Designing a minibinder for the chaperone modulatory protein CbpM

The target is CbpM from Pseudohalioglobus sediminis, or possibly one domain of it.

Target sequence: MNAMELQVSYQELCEYDEIDEAVVLRVVEYNIAAPVTGRDVASWHFRTTDVSWIHKALRLRRDLDIDWIAVATIIDLLKQQQSLAEENRRLRQQLRRFFSE

Starting binder sequence: SPRARLKLRVLRAGLETAEEAAKKHGASPKARKAIRELRAGVDDGDVEGAFDALKELEKEYPDNDDIRETVQIVENL

Folding the sequences together gives this model.
Amino acid sequence: MNAMELQVSYQELCEYDEIDEAVVLRVVEYNIAAPVTGRDVASWHFRTTDVSWIHKALRLRRDLDIDWIAVATIIDLLKQQQSLAEENRRLRQQLRRFFSE
Amino acid sequence: SPRARLKLRVLRAGLETAEEAAKKHGASPKARKAIRELRAGVDDGDVEGAFDALKELEKEYPDNDDIRETVQIVENL
């Protein structure tokens, strides 16, 4: 099992000091994170990558003293930047293989 | 702490990934040492030591996306 397959339950998330039900509902509402399984909040599970995004969102909100709309906008831009960086890395790997000896 | 526990779960998955990479592609002496250190860190609950070992494995297997992504997850948790 690799790290991207690990999931964290809602109950486990709420063990973290900064995370309660209100925070979880807000990050889902603003698409900062999305449950991968579960019909209701109590049964939700999240990927570890989304837990990382939740933590980053909370740090941004605290450190910049900004509202959730601004946090979500910044997270969207960071996700877009990460996606572009991953695509760039993939393309460079393909070029290396194409030209490698 | 809850973060430390989650980090250790992720680091153990990273250990499994590194062991698979070593099985498939072989392991330099540096990689073998780093795998031992990662395993010891995970078993002992030493998040910092395990993470340092995983970062060394990222250098030994630079084209392994799973190792790189695991480092990023731990770093951002």

Every structure and effect described here comes from a computer prediction, and none has been measured.

1. Problem: Suppose someone swaps P2A/R5Y into the first helix of the starting binder, our initial reference. Is that an upgrade for binding? Solution: No, a predicted downgrade. A2 still rests against target E15 and Y16, as the proline does. But R5 forms a salt bridge with target E15, and uncharged Y5 finds no steady partner. The lost charge pair is the likelier cause.

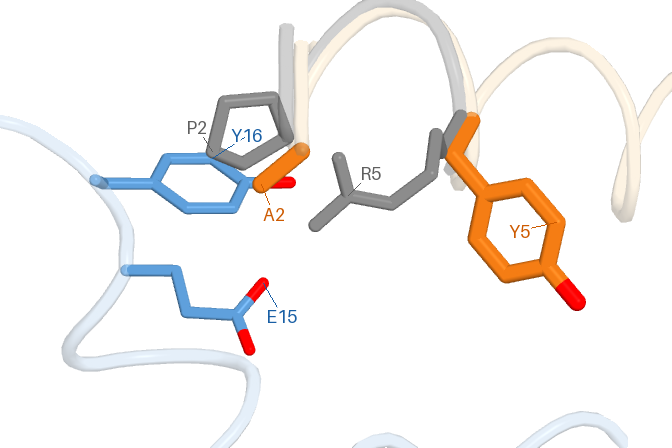
P2A/R5Y near target E15 and Y16, with old side chains in gray, new ones in orange and target residues in blue. The close-ups each come from a single predicted structure, whose polar contacts are dashed; the description keeps to bonds found in a majority of the models.

2. Problem: Is the R3K/D63E mutant going to bind the target worse? Solution: No, about equally, the model says. In the first helix, R3 bridges to target E18 and hydrogen-bonds to target H55, whereas K3 lies against target Y16, near the like charge of target R59. The loop acid at binder position 63 switches from target R96 to R97, and binder D65 pairs with target R89. Gains and losses may cancel.

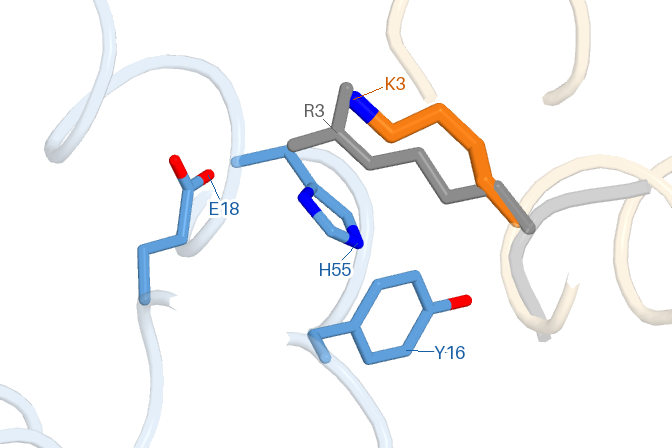
R3K beside target Y16, E18 and H55.

3. Problem: Would P2M/R68Q hurt how this binder sticks to the target? Solution: Yes, it is predicted to hurt. M2 keeps the contact with target E15 but loses target Y16. In the fourth helix, Q68 hydrogen-bonds to target R89, replacing an arginine that packs there despite the shared charge. That exchange looks favorable, so suspicion falls on position 2, though neither mutation is tested alone.

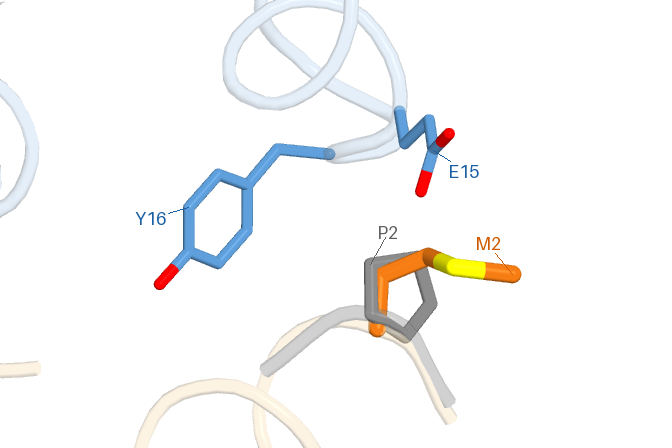
P2M beside target E15 and Y16.

4. Problem: Suppose the first helix takes R5K/A13Y. Is that an upgrade? Solution: No, a large predicted downgrade. K5 keeps the positive charge but not the bridge to target E15. Like the alanine, Y13 touches target N2 and A3, and it adds packing on M1 and a hydrogen bond to the N2 backbone. However, binder E16 loses its hydrogen bond to the target M1 backbone. The ring may displace the target's N-terminus.

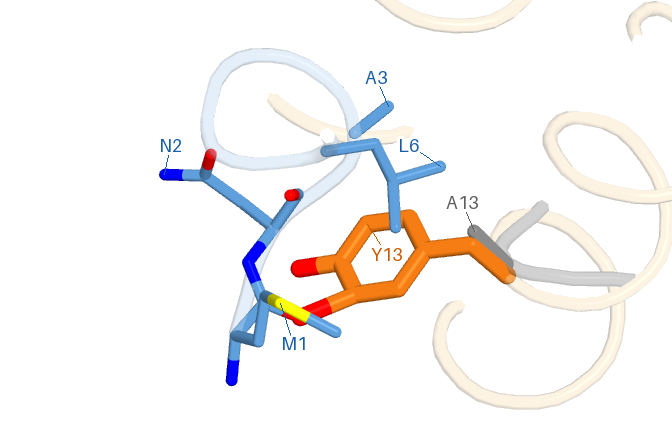
A13Y beside target M1, N2, A3 and L6.

5. Problem: Is the D63E/E69P mutant going to bind worse? Solution: No, about equally in the prediction. E63 again trades target R96 for R97, and P69 packs on target M4 as the glutamate does, although proline usually strains a helix. Binder D66 gains contact with target N2 while binder E16 lets go of target M1, so that hydrogen bond alone seems dispensable.

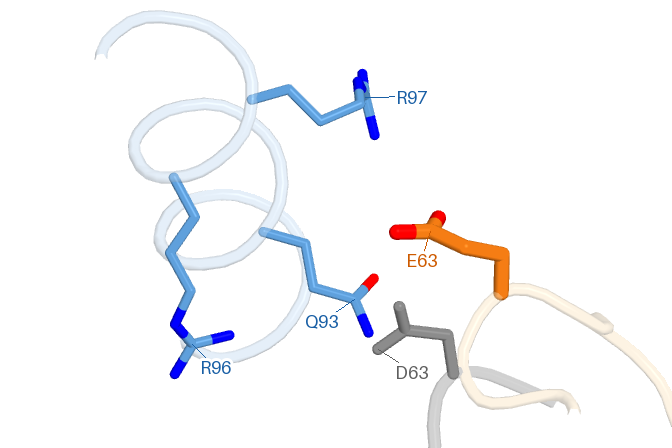
D63E near target Q93, R96 and R97.

6. Problem: Would R5Y/R9Q hurt how the binder sticks? Solution: Yes, it is predicted to hurt badly. In the reference, R5 pairs with target E15, while R9, a helical turn away, pairs with target E12 and hydrogen-bonds to the target Q7 backbone. With both neutralized, the model cannot place the binder with confidence. This acidic patch probably needs a positive partner.

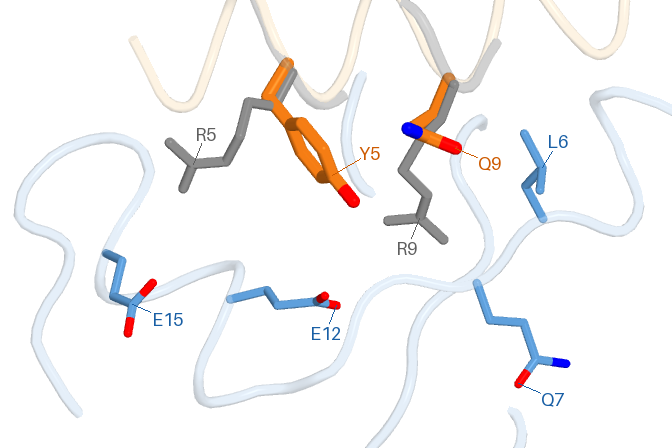
R5Y/R9Q near target L6, Q7, E12 and E15.

7. Problem: Suppose someone swaps in R9N/E69M. Does binding get an upgrade? Solution: No, the prediction is more of a wash. Short N9 gives up target Q7 and E12 and only grazes target L6. M69 stays on target M4, while binder D63 and I73 gain contacts with target Q93 and T48, respectively. R9 can therefore be spared here, perhaps because the other mutation compensates.

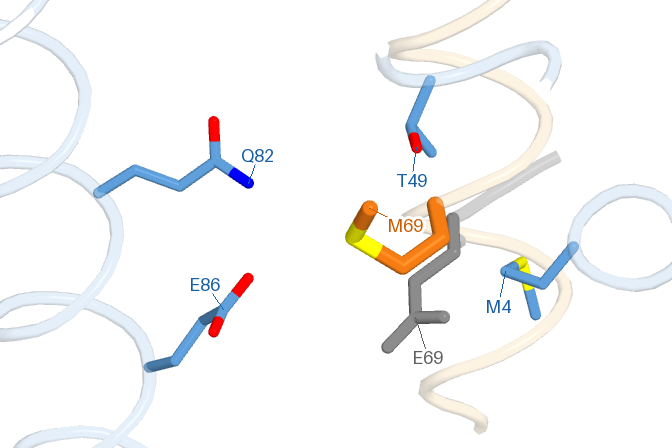
E69M near target M4, T49, Q82 and E86.

8. Problem: Is the R9K/T70E mutant going to bind worse? Solution: Yes, worse, according to the model. K9 merely brushes target L6 and E12, reproducing neither polar interaction of the arginine. In the fourth helix, T70 packs on target A3, but E70 hardly reaches it, and binder I73 loses A3 too. A charged group may suit this small nonpolar spot poorly, though either mutation could contribute.

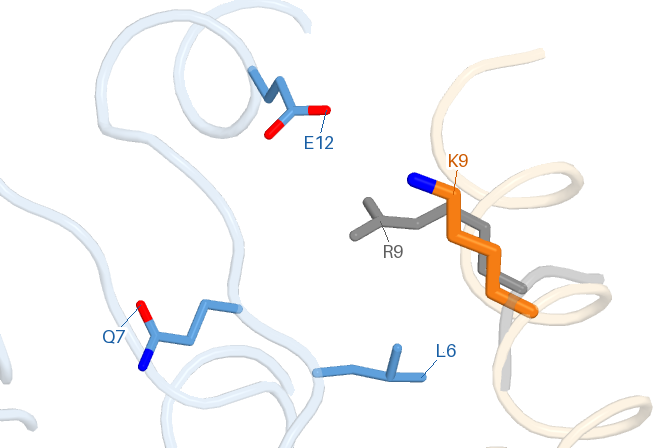
R9K beside target L6, Q7 and E12.

9. Problem: Would E69K hurt how the binder sticks? Solution: No, it is expected to help, and this mutant becomes the reference. Lysine packs on target M4 as glutamate does, and the backbone of binder P62 gains a hydrogen bond to target R89. Reversing the charge may suit the nearby target E86, although no salt bridge from K69 appears.

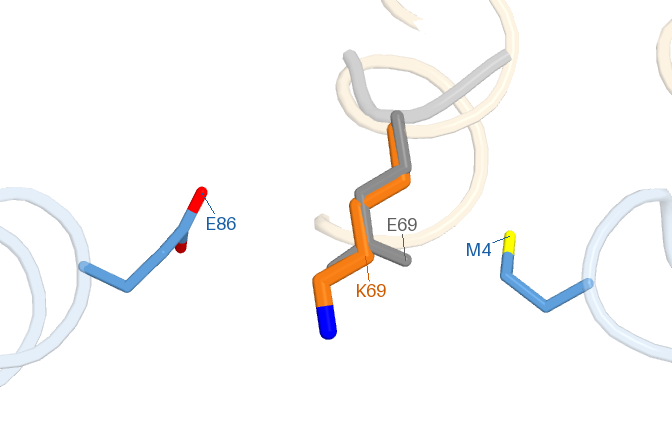
E69K beside target M4 and E86.

10. Problem: Suppose R3T goes into the new reference. Is that an upgrade? Solution: No, a predicted wash. R3 now packs on target Y16 and bridges to target E18, whereas T3 makes only a glancing contact with Y16. Since this mutation stands alone, the E18 bridge seems to be worth little.

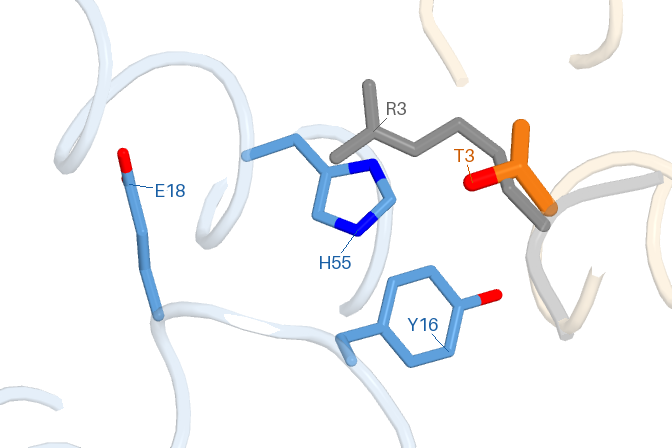
R3T beside target Y16, E18 and H55.

11. Problem: Is the L6G/D66Q mutant going to bind worse? Solution: Yes, the model expects it to. Binder L6 packs on target V8, and glycine has no side chain to fill that space, leaving only a faint contact with target Y16. Q66 slips off target M4 and skims target N2. New contacts with target T48, S52 and H55 apparently do not repay the lost packing, and glycine may also loosen the first helix.

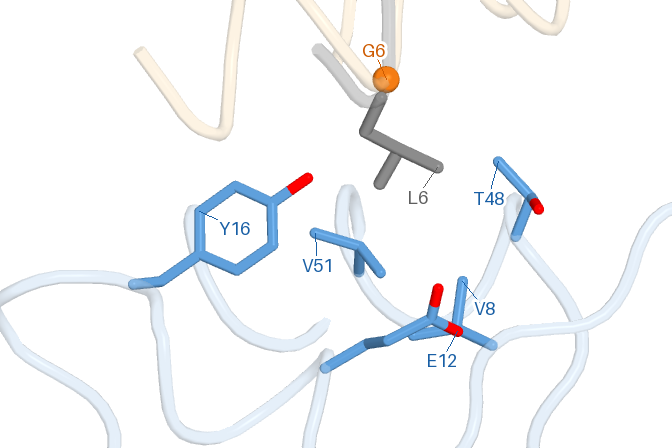
L6G near target V8, E12, Y16, T48 and V51.

12. Problem: Would R9Y/V10G hurt how the binder sticks? Solution: Yes, severely, by prediction. R9 normally holds target Q7 and E12, and V10 lightly touches target A3, L6 and T48. The mutant has no reliable modelled placement. Since R9N is tolerated in mutant 7, losing arginine may not be the whole story: a bulky ring or a helix-weakening glycine could add to the damage.

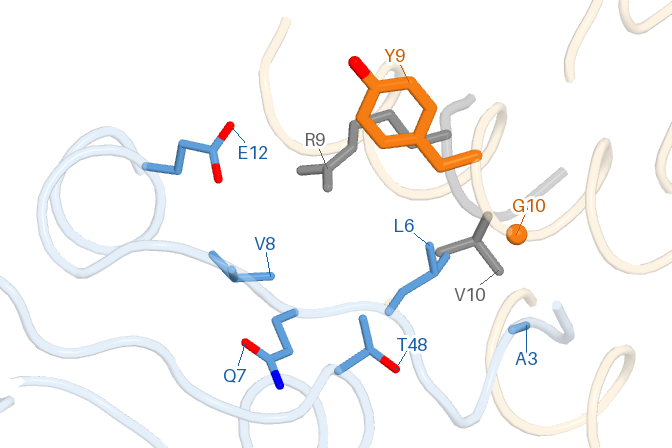
R9Y/V10G near target A3, L6, Q7, V8, E12 and T48.

13. Problem: Suppose someone swaps in R3S/R68Y. Is that an upgrade? Solution: Yes, a predicted upgrade, and both mutations join the reference. S3 drops the bridge to target E18 and just grazes target Y16, which gains a hydrogen bond from the binder P2 backbone. Y68 gives up a salt bridge with target E86 but packs on target R89 without the arginine's repulsion. Aromatic rings suit arginine's flat charged group, a plausible benefit that this pair cannot isolate.

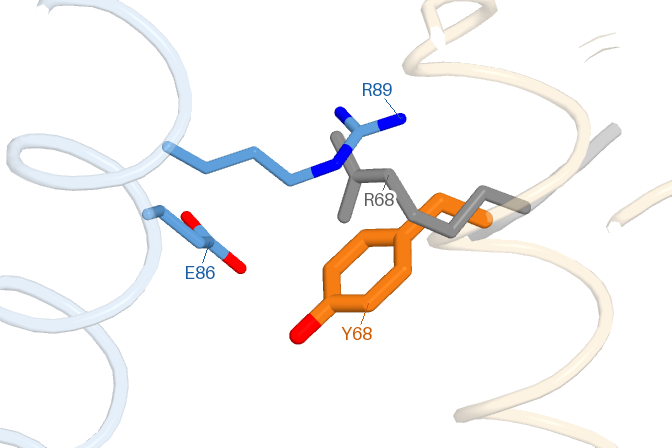
R68Y beside target E86 and R89.

14. Problem: Is the R5H mutant going to bind worse? Solution: Yes, it is modelled as worse. Histidine, shorter and mostly neutral, settles on target Y16 instead of bridging to target E15, and the hydrogen bond from binder P2 to Y16 disappears. Other binder residues gain contacts with target T48 and R59, seemingly too little to compensate. This single mutation supports keeping arginine at position 5.

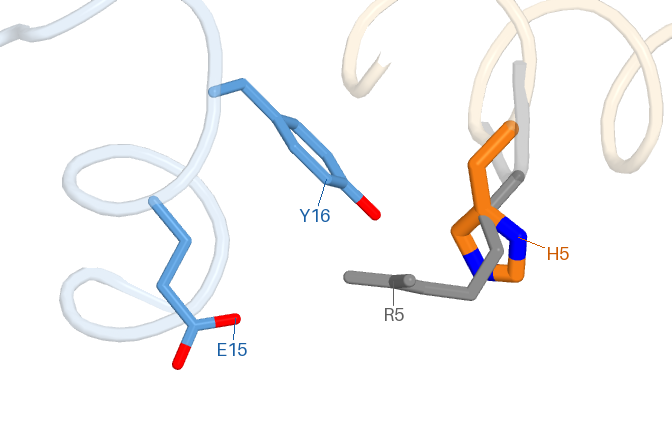
R5H beside target E15 and Y16.

15. Problem: Would D65E/N76D hurt how the binder sticks? Solution: No, it should help, the model says, and both fourth-helix mutations are carried forward. E65 keeps the salt bridge to target R89. N76 skims target S52, H55, K56 and R59, and D76 skims only S52. Binder L6 and L77 both gain packing on target T48, while binder D66 leaves target M4. The binder may seat more snugly, but the mutated residues' own contacts do not explain why.

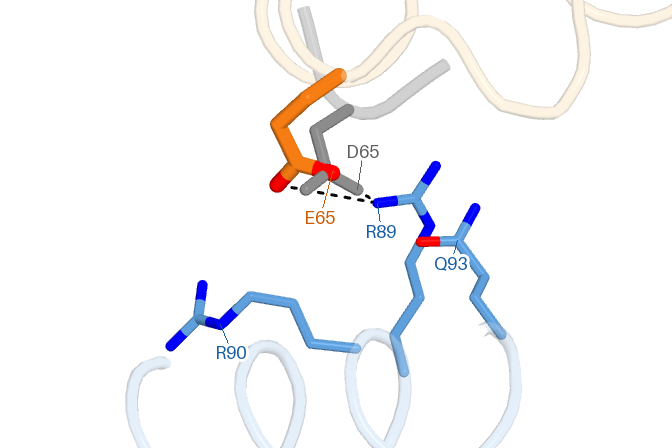
D65E near target R89, R90 and Q93.

16. Problem: Suppose the reference takes A13H/E65V. Is that an upgrade? Solution: No, a steep predicted downgrade. H13 keeps target A3 but loses N2, and V65 exchanges the salt bridge with target R89 for packing on target E86, R89 and R90. Binder Y68 and K69 gain contacts nearby, yet binder L6, E16 and T70 lose target V51, M1 and A3, respectively. Crowding at position 13 and the missing charge could both matter.

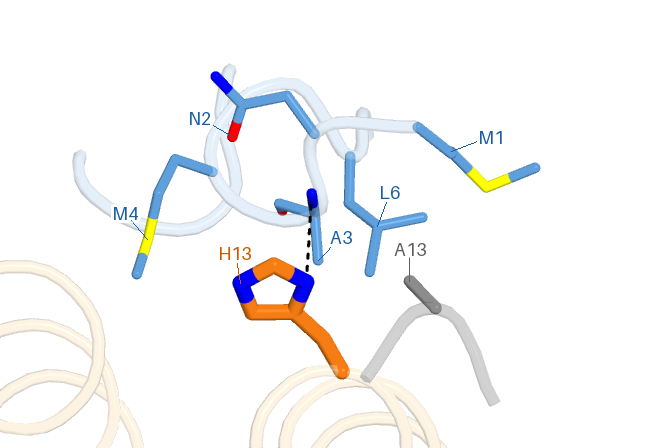
A13H beside target M1, N2, A3, M4 and L6.

17. Problem: Is the D66E mutant going to bind worse? Solution: No, about equally, as modelled. D66 only grazes target N2, and the longer glutamate adds an equally faint touch on target M4. This fourth-helix position now seems peripheral, and the reference keeps its aspartate.

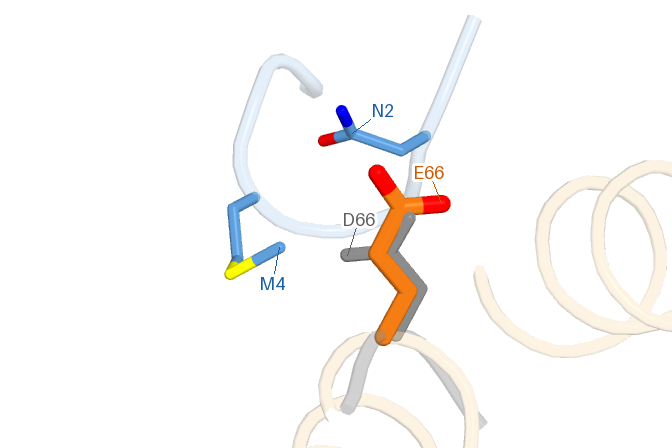
D66E beside target N2 and M4.

18. Problem: Would K69M hurt how the binder sticks? Solution: Yes, it is predicted to hurt. Methionine still packs on target M4, but binder I73 loses M4, and binder L6 and L77 lose target T48. Every residue tried at position 69 touches M4, so lysine's advantage probably lies in its charge or in how it positions the helix.

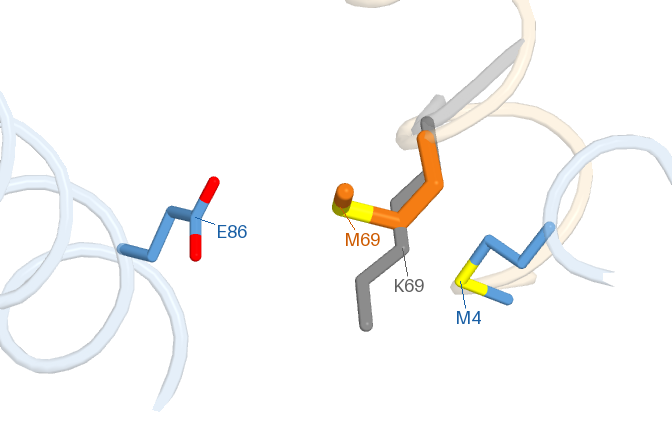
K69M beside target M4 and E86.

19. Problem: Suppose someone swaps in L6I/L77A. Is that an upgrade? Solution: No, a major predicted downgrade. Both leucines pack on target T48 and V51. Branched I6 keeps target V8 but turns to Y16, while A77, at the binder's end, has only a backbone hydrogen bond to target S52. Binder P2 loses its hydrogen bond to target Y16, and binder D63 gains contact with target R97. Uncovering T48 and V51 from both sides is the likely cost.

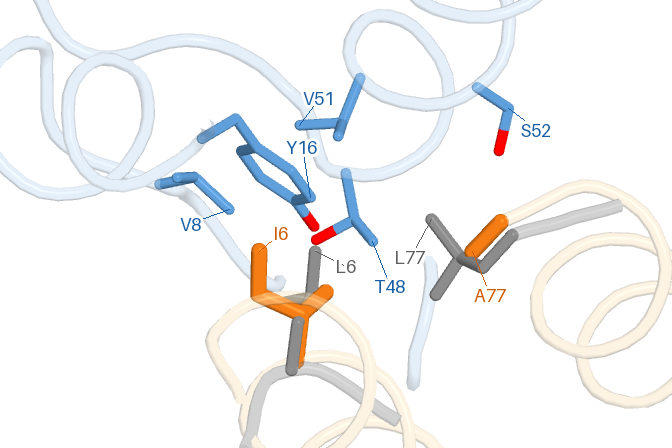
L6I/L77A near target V8, Y16, T48, V51 and S52.

The best design is mutant 15, which carries R3S/D65E/R68Y/E69K/N76D. It has a confidently modelled interface and is predicted to bind far better than the starting binder.

Final binder sequence: SPSARLKLRVLRAGLETAEEAAKKHGASPKARKAIRELRAGVDDGDVEGAFDALKELEKEYPDNEDIYKTVQIVEDL

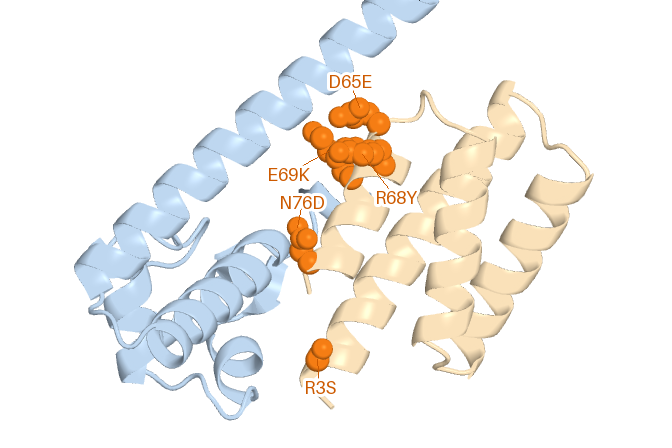
The final complex, with the target in pale blue, the binder in pale orange and the side chains that differ from the start as orange spheres.

Against this target, the predictions favor a nonpolar center: binder leucines at 6 and 77 covering target T48 and V51, with T70 and I73 on target A3. Around it they favor proline at binder position 2 against target Y16, arginine at 5 for target E15 and, less strictly, arginine at 9 for target E12. Along the fourth helix they favor lysine at 69 on target M4, with an acid at 65 and tyrosine at 68 facing target R89. Binder positions 3, 63 and 66 tolerate some variation.

The predictions disfavor replacing binder R5 or removing both first-helix arginines at 5 and 9. Judging from paired mutations, they also disfavor rings at 13, a charge at 70, glycine at 6 or 10, and giving up the two leucines.